This is a nanobody design problem against the peptidase propeptide and YPEB domain-containing protein from Aquificota.

Target sequence, possibly one domain of the full protein: MLFQKSFWLNLVLLVGFSFSCPASISIEDAIRIAKPYVGEVIHSSKGQSKKTGECYYRVRGTEGTALIDAKDGKLIRFYRSR

Starting nanobody, numbered like the target by simple position along the chain: EVQLVESGGGLVQPGGSLRLSCTASGMISNLISMGWYRQAPGNQRELAATIVSGGFKIYADSVKGRFTISRDKNTVYLQMNSLKPEDTAVYYCHLQRLSGSGRVVDYWGQGTQVTVSS

Co-folded model of the target and the binder:
Amino acid sequence: MLFQKSFWLNLVLLVGFSFSCPASISIEDAIRIAKPYVGEVIHSSKGQSKKTGECYYRVRGTEGTALIDAKDGKLIRFYRSR
Amino acid sequence: EVQLVESGGGLVQPGGSLRLSCTASGMISNLISMGWYRQAPGNQRELAATIVSGGFKIYADSVKGRFTISRDKNTVYLQMNSLKPEDTAVYYCHLQRLSGSGRVVDYWGQGTQVTVSS
Repeated sequence: MLFQKSFWLNLVLLVGFSFSCPASISIEDAIRIAKPYVGEVIHSSKGQSKKTGECYYRVRGTEGTALIDAKDGKLIRFYRSR
Repeated sequence: EVQLVESGGGLVQPGGSLRLSCTASGMISNLISMGWYRQAPGNQRELAATIVSGGFKIYADSVKGRFTISRDKNTVYLQMNSLKPEDTAVYYCHLQRLSGSGRVVDYWGQGTQVTVSS
């Protein structure tokens, strides 16, 4: 009975993974924006700034890593691979 | 080295239209985007519309269906239709490029006032 309640609490927490920051572009769009700069994409993820609450995409590729603003598609930062 | 020259702002009645233009002078390598941000009194600067170098267009939700962004080489246009008092703001041309060293460089225009008032 107690484990049943713990299971539902964990399930609620998993369902609670909702987007709280506005995003106007998709991860696929962010990859499209980043590809000329990062090369072949290795990894991509969505993040949220703790300071501003705004969403961004991190796109890592063979030539570097780009951070793309999820609301306006602006290139926030580029780290070139060496 | 890159300069943005804006035109097209003004005073219009609600429901009216304006067309903003911005020309980037100089050599633009590794263009990322060109577009328009706006700032109303007491608010933060926010995106109105931008076009990424590959042609992908992004609009703020508040202007979708009313504003149309387009680009011809180094000139970006914003066609603003069905204007509302809430669109009153200073509109800034924005250009983003990647430098040869890989740094992100932003360029801003001086802004043009758009006033929607009866």

Every structure and every outcome described here is computed by a model; none has been measured in an experiment.

Q: The first trial makes two mutations in the starting design, the first parent. G54N changes the tip of CDR2, the second of the three binding loops, and R103Q changes the long CDR3 loop. How does the pair fare?

A: It ranks far worse than the parent, which stays in place. In the parent, neither G54 nor R103 holds a steady contact with the target, so no obvious interaction is being given up. With both mutations in, the model no longer settles on a binding pose. The contacts don't explain so large a drop, and because the two mutations arrive together, neither can be singled out.

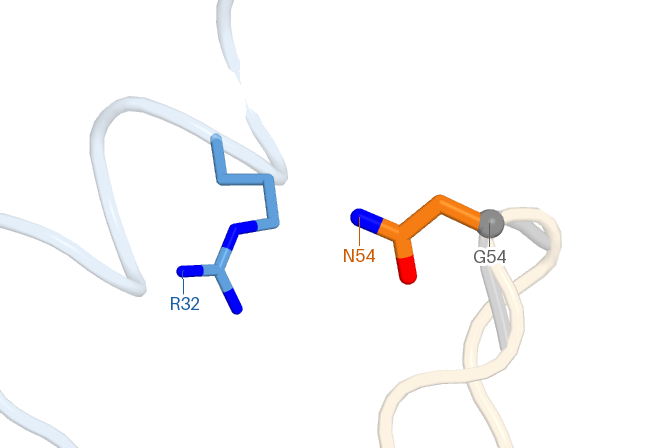
Close-up of G54N near target residue R32, with the old side chain in gray, the new one in orange and the target in blue. In every panel, a dashed line is a polar contact in that particular model; a bond that most other predictions lack is treated as absent in the text.

Q: The next trial is a single mutation, T50D, at the start of CDR2. What does an acidic side chain do here?

A: The modelled interaction gets much weaker, and the parent is kept. T50 makes only a faint contact with the target's D72, and with aspartate in its place the pose is lost. A likely reason is charge: D50 would put a second negative group close to an aspartate that is already negative. Threonine is neutral and avoids that clash. A residue that contributes little by itself can still matter if its replacement repels the target.

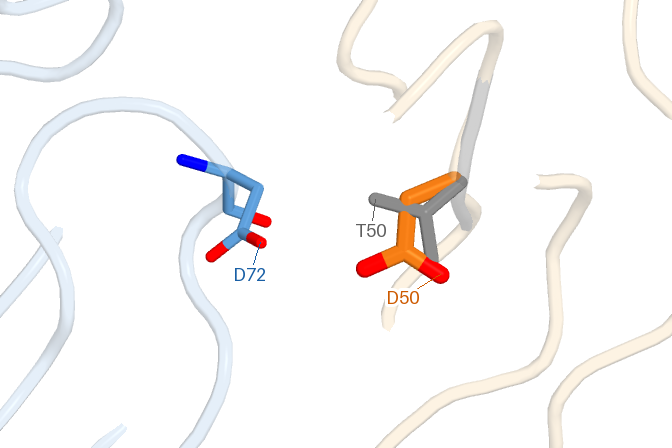
Close-up of T50D beside target residue D72.

Q: Now three mutations go in together: I58S at the end of CDR2, and L98F and G102L in CDR3. Can the interface absorb them?

A: The trio is predicted to impair binding severely, so the parent is unchanged. In the parent, I58 rests against the target's I25, L98 sits against the target's Y37 and F78, and G102 lies just within reach of F78. None of these contacts can be read in the variant, because no dependable pose emerges. I58 and L98 both supply greasy contacts, and disturbing two of those at once may be more than the interface tolerates. Which mutation costs most remains unknown.

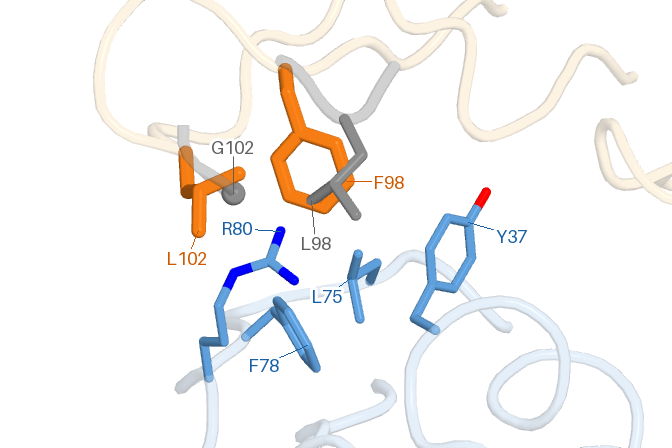
Close-up of L98F and G102L with target residues Y37, L75, F78 and R80.

Q: What about gentler swaps between greasy residues? This trial pairs L31I in CDR1 with L98V in CDR3.

A: Gentle or not, the pair ranks far worse, and the parent stays. L31 gives a hydrogen bond from its backbone to the target's Y37, while the side chain of L98 covers that same tyrosine and F78. The variant yields no pose the model trusts. Valine is shorter than leucine, so it may fill the space beside Y37 and F78 less well. That is only an inference, since L31I changes at the same time.

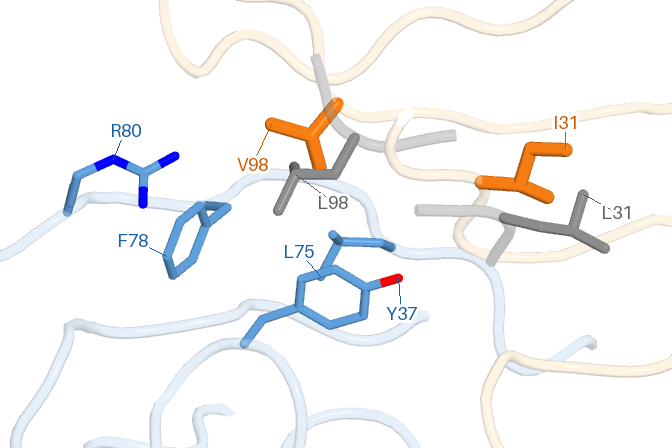
Close-up of L31I and L98V with target residues Y37, L75, F78 and R80.

Q: V104A trims a single side chain near the end of CDR3. Does a smaller residue help or hurt?

A: The mutation is predicted to improve binding, and the variant becomes the new parent. V104 touches the target's L75 and R77, whereas A104 keeps only L75. Elsewhere, the nanobody's I32 also loses its contact with the target's Y37. By a simple tally the interface has shrunk, so the contacts don't explain the gain. What the trial does show is that this position can do without valine's extra bulk.

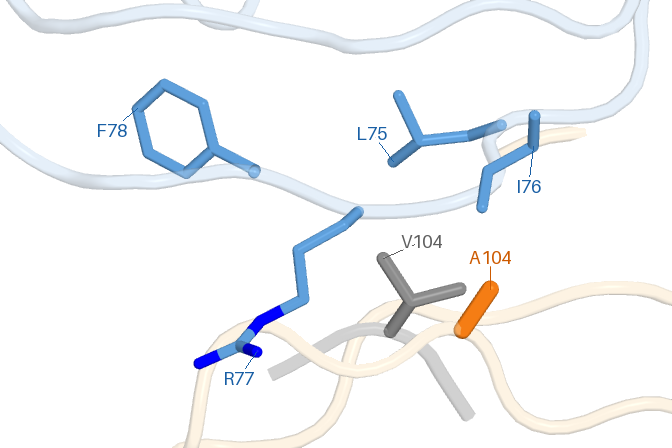
Close-up of V104A with target residues L75, I76, R77 and F78.

Q: The neighboring CDR3 position is next, with V105E, which replaces a greasy side chain with a negatively charged one. Does the target notice?

A: Hardly: the variant ranks about level with the parent, which is retained. Neither V105 nor E105 holds a steady contact with the target. The nanobody's I32 does regain its contact with the target's Y37, but the ranking doesn't move with it. The flat result is probably what it looks like, a side chain that sits away from the target and so has little say in binding.

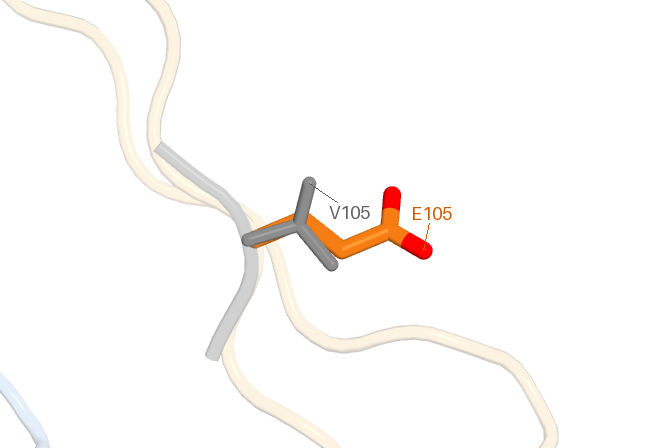
Close-up of V105E, with no target residue near enough to be drawn.

Q: H94A strips a side chain at the start of CDR3 down to almost nothing. What does that cost?

A: Very little, by the model's account; predicted binding is essentially unchanged, and the parent holds. H94 lies against the target's K74, and A94 makes no steady contact at all. In the variant, however, the nanobody's D106 forms a salt bridge with that same lysine. The new pairing of opposite charges may make up for the lost histidine contact, which would fit the even result.

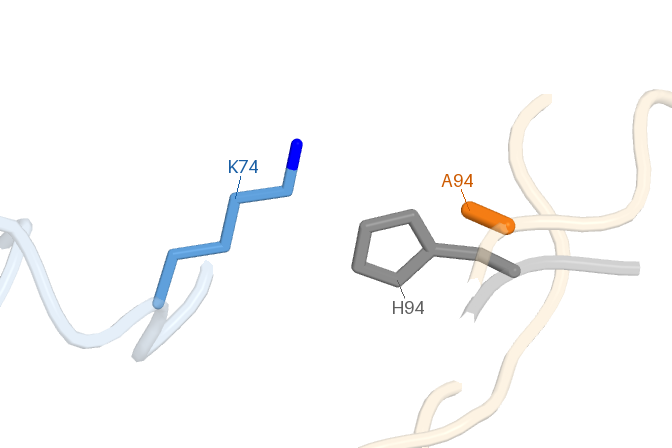
Close-up of H94A beside target residue K74.

Q: R103 returns, this time alone, in the CDR3 mutation R103F. What happens when a positive charge gives way to an aromatic ring?

A: The two versions rank about the same, so the parent is not replaced. R103 sits close to the target's R77, and two positive charges side by side are generally unfavorable. F103 removes that tension and lies against R77 instead. On paper this looks like an upgrade, yet the prediction doesn't reward it. Perhaps this spot at the edge of the contact area carries little weight.

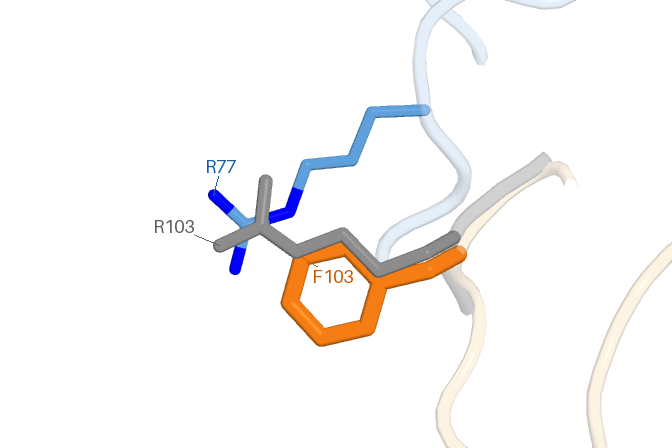
Close-up of R103F beside target residue R77.

Q: The next trial combines S53N in CDR2 with L98T and R103E in CDR3. How does this mixture of polar and charged side chains do?

A: It is predicted to diminish binding by a wide margin, and the parent stays. S53 loses its slight contact with the target's Y37 on becoming asparagine. L98 gives up Y37 and F78, and T98 only grazes L75. E103 finds no steady partner, even though R77 was close to the arginine it replaces. I32 regains its contact with Y37, which is evidently not enough. The lost greasy contact at position 98 is the most visible damage, but the trial doesn't isolate it.

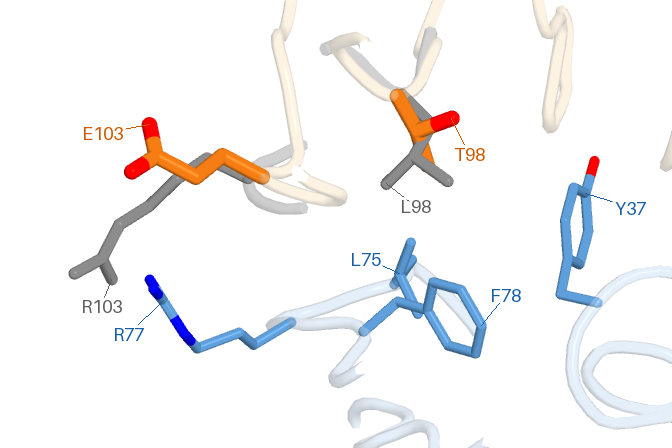
Close-up of L98T and R103E with target residues Y37, L75, R77 and F78.

Q: I32T in CDR1 is now paired with R103Q in CDR3. Can a smaller, more polar residue serve at position 32?

A: The pair ranks worse, a plain loss though not a collapse, and the parent is kept. I32 rests on the target's L75, while T32 moves to Y37. Q103 lies along R77 without the arginine's like charge. There are gains as well: S53 hydrogen-bonds to the backbone of I33, and L98 adds a contact with L75. The contact list therefore looks no poorer, and it doesn't account for the drop. Threonine's weaker greasy character may be part of the reason.

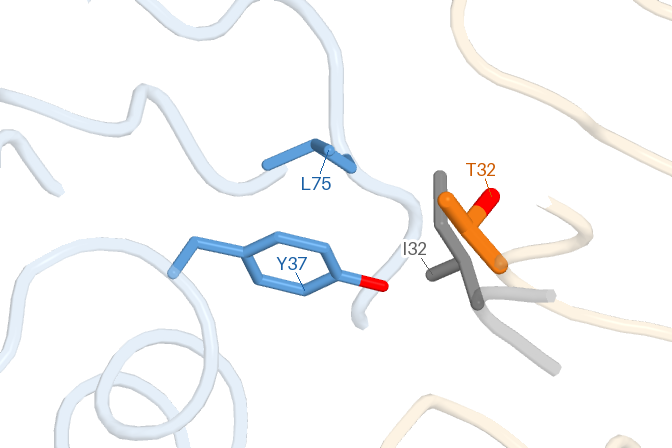
Close-up of I32T with target residues Y37 and L75.

Q: S101Y places a large aromatic residue in the middle of CDR3. Does it find something to hold?

A: It doesn't, and the modelled interaction comes out much as before, leaving the parent in place. S101 has no steady contact with the target, and neither does Y101. Tyrosine is often useful in binding loops, but only where it can reach a partner. Here it presumably points away from the target, so its added size neither helps nor harms.

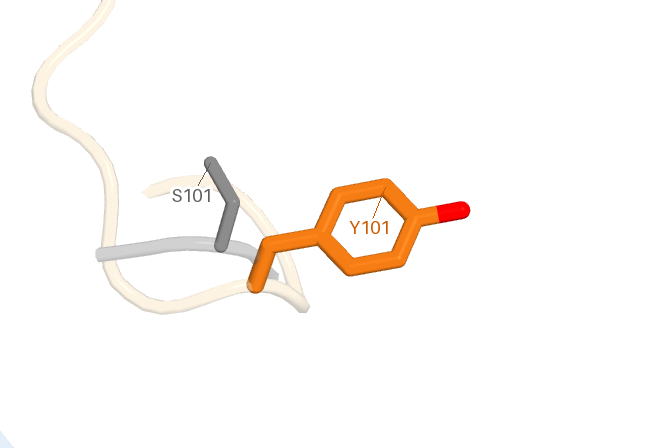
Close-up of S101Y, with no target residue near enough to be drawn.

Q: Three mutations come together again: F56N in CDR2, with Q96S and G102W in CDR3. What becomes of the interface?

A: The variant ranks far worse, and the parent remains. All three positions touch the target beforehand. F56 lies against D29 and R32, Q96 covers K74 and L75 while its side chain hydrogen-bonds to the backbone of L75, and G102 shares a backbone-to-backbone hydrogen bond with F78. The model finds no reliable pose afterwards. Putting several working contacts at risk at once is a plausible cause, but no single mutation can be blamed.

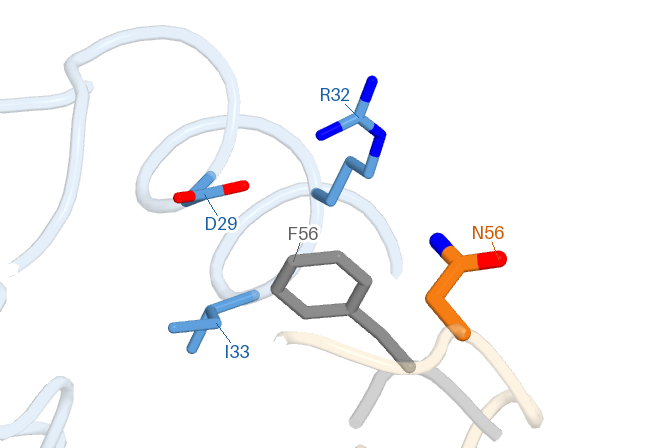
Close-up of F56N with target residues D29, R32 and I33.

Q: Q96D changes that CDR3 glutamine alone. With the target's positively charged K74 nearby, does a negative charge pay off?

A: No, the single mutation is predicted to impair binding badly, and the parent stands. Q96 touches K74 and L75 and makes a side-chain hydrogen bond to the backbone of L75. D96 leaves the model without a confident pose. Aspartate is shorter than glutamine as well as charged, so it may not reach the same partners. Because nothing else changes, the loss belongs to this position, and a nearby opposite charge isn't enough to rescue it.

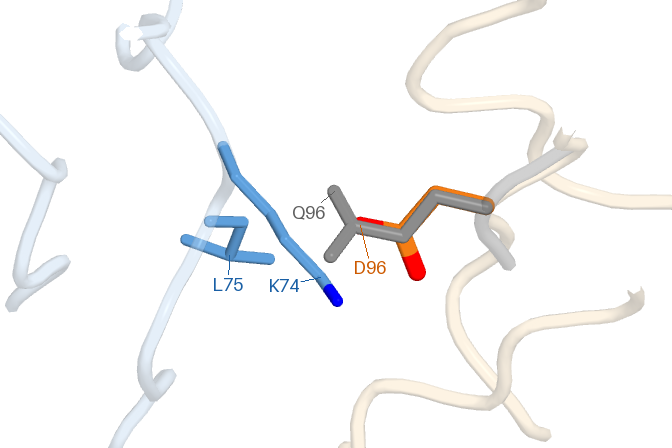
Close-up of Q96D with target residues K74 and L75.

Q: S101 is tried again with S101T, a much smaller step than tyrosine. Is there any effect?

A: The ranking barely moves, so the parent carries on. S101 has no steady contact, and T101 only grazes the target's R77. Threonine adds little more than a methyl group, and such a marginal touch probably contributes next to nothing. Like the tyrosine before it, this mutation suggests a position that tolerates change without offering much in return.

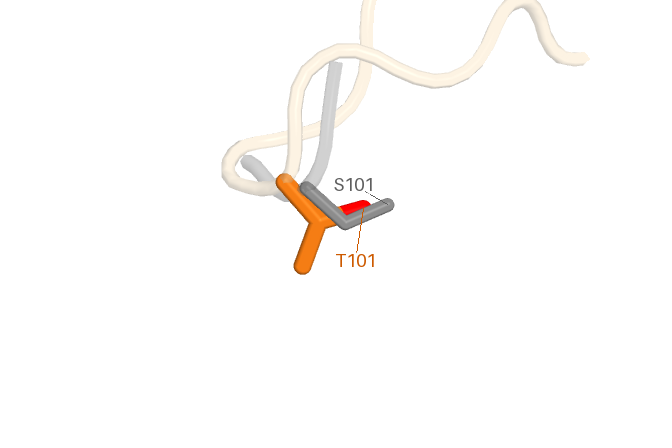
Close-up of S101T, with no target residue near enough to be drawn.

Q: I58M in CDR2 now joins L98W and A104M in CDR3. All three new side chains are large and mostly greasy. Does extra bulk strengthen the grip?

A: Quite the reverse: the variant ranks far worse than the parent, which is kept. I58 rests on I25, L98 on the target's Y37 and F78, and A104 on L75. None of these contacts survives in a pose the model trusts. The likely problem is size, since larger side chains may not fit where compact ones already sit against the target. The three changes are tied together, so their shares can't be separated.

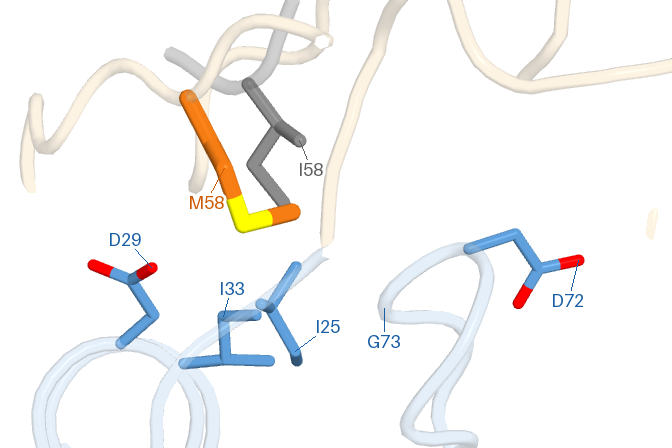
Close-up of I58M with target residues I25, D29, I33, D72 and G73.

Q: G54V and K57T in CDR2 are combined with R103Q in CDR3. How does this set compare?

A: It ranks better and becomes the new parent. G54 has no steady contact, while V54 lies against the target's P36, one greasy surface on another. T57 is as free of contacts as K57 was. Q103 has no steady contact either, though it removes a positive charge from beside R77. I32 also regains the target's Y37. The new valine contact is the clearest candidate for the gain, but the credit belongs to the set.

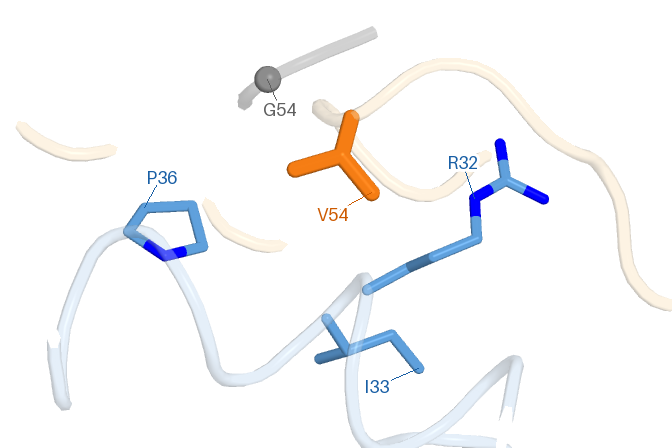
Close-up of G54V with target residues R32, I33 and P36.

Q: S29F in CDR1 is paired with F56L in CDR2. One mutation adds an aromatic ring and the other removes one. Where does that leave the design?

A: The pair is predicted to boost binding, and it replaces the parent. F29 makes no steady contact with the target, just like S29. F56 touches D29, R32 and I33, while L56 keeps D29 and I33 but drops R32. Nothing in these contacts explains the improvement. Leucine does stay greasy, which suits I33, but the trial can't say which mutation matters.

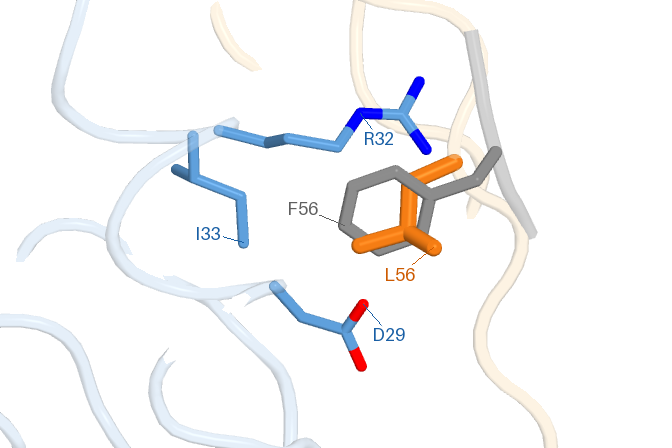
Close-up of F56L with target residues D29, R32 and I33.

That last variant is the best design overall. It ranks far better than the starting nanobody and carries S29F, G54V, F56L, K57T, R103Q and V104A, with only moderate confidence in its modelled interface.

Final design: EVQLVESGGGLVQPGGSLRLSCTASGMIFNLISMGWYRQAPGNQRELAATIVSVGLTIYADSVKGRFTISRDKNTVYLQMNSLKPEDTAVYYCHLQRLSGSGQAVDYWGQGTQVTVSS

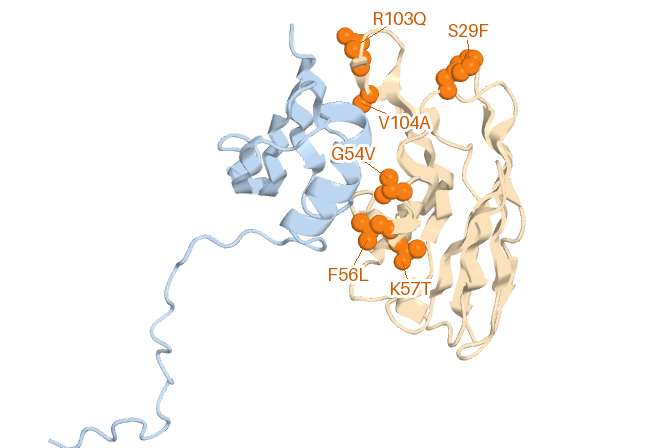
The whole final complex, with the target in pale blue, the nanobody in pale orange and the side chains that differ from the start shown as orange spheres.

What does this target want from a binder? The predictions favor a compact, mostly greasy surface laid across a helix that presents D29, R32, I33, P36 and Y37, the loop from D72 to L75, and the strand residue F78.

In CDR2, V52 and L56 meet I33, V54 meets P36, and I58 meets I25. These positions call for greasy side chains of modest size. Both variants that changed I58 did badly, though always alongside other mutations. In CDR3, L98 covers the target's Y37 and F78. Phenylalanine, valine, threonine and tryptophan all appeared there in variants that ranked far worse, never alone, so keeping leucine is the cautious choice.

The clearest polar requirement is Q96, which touches K74 and L75 and hydrogen-bonds to the backbone of L75. Changing it to aspartate was damaging by itself. Near D72, the nanobody's own Y37 supplies a hydrogen bond, and T50D warns against adding negative charge there. At position 104, a small alanine beside L75 is preferred to valine. I32 is best left greasy, although the evidence comes from a paired trial.

Other positions are more forgiving. H94 can become alanine, R103 can become phenylalanine, V105 can become glutamate, and S101 accepts threonine or tyrosine, all with little predicted effect. Such sites may be useful for adjusting other properties, but they are unlikely places to look for stronger binding.

The broader lesson is that counting contacts isn't enough. V104A ranked better with fewer of them, and the pair with I32T ranked worse despite new ones. The predictions favor protecting the greasy core and Q96, keeping negative charge away from D72, and testing mutations singly where the cause of a result matters.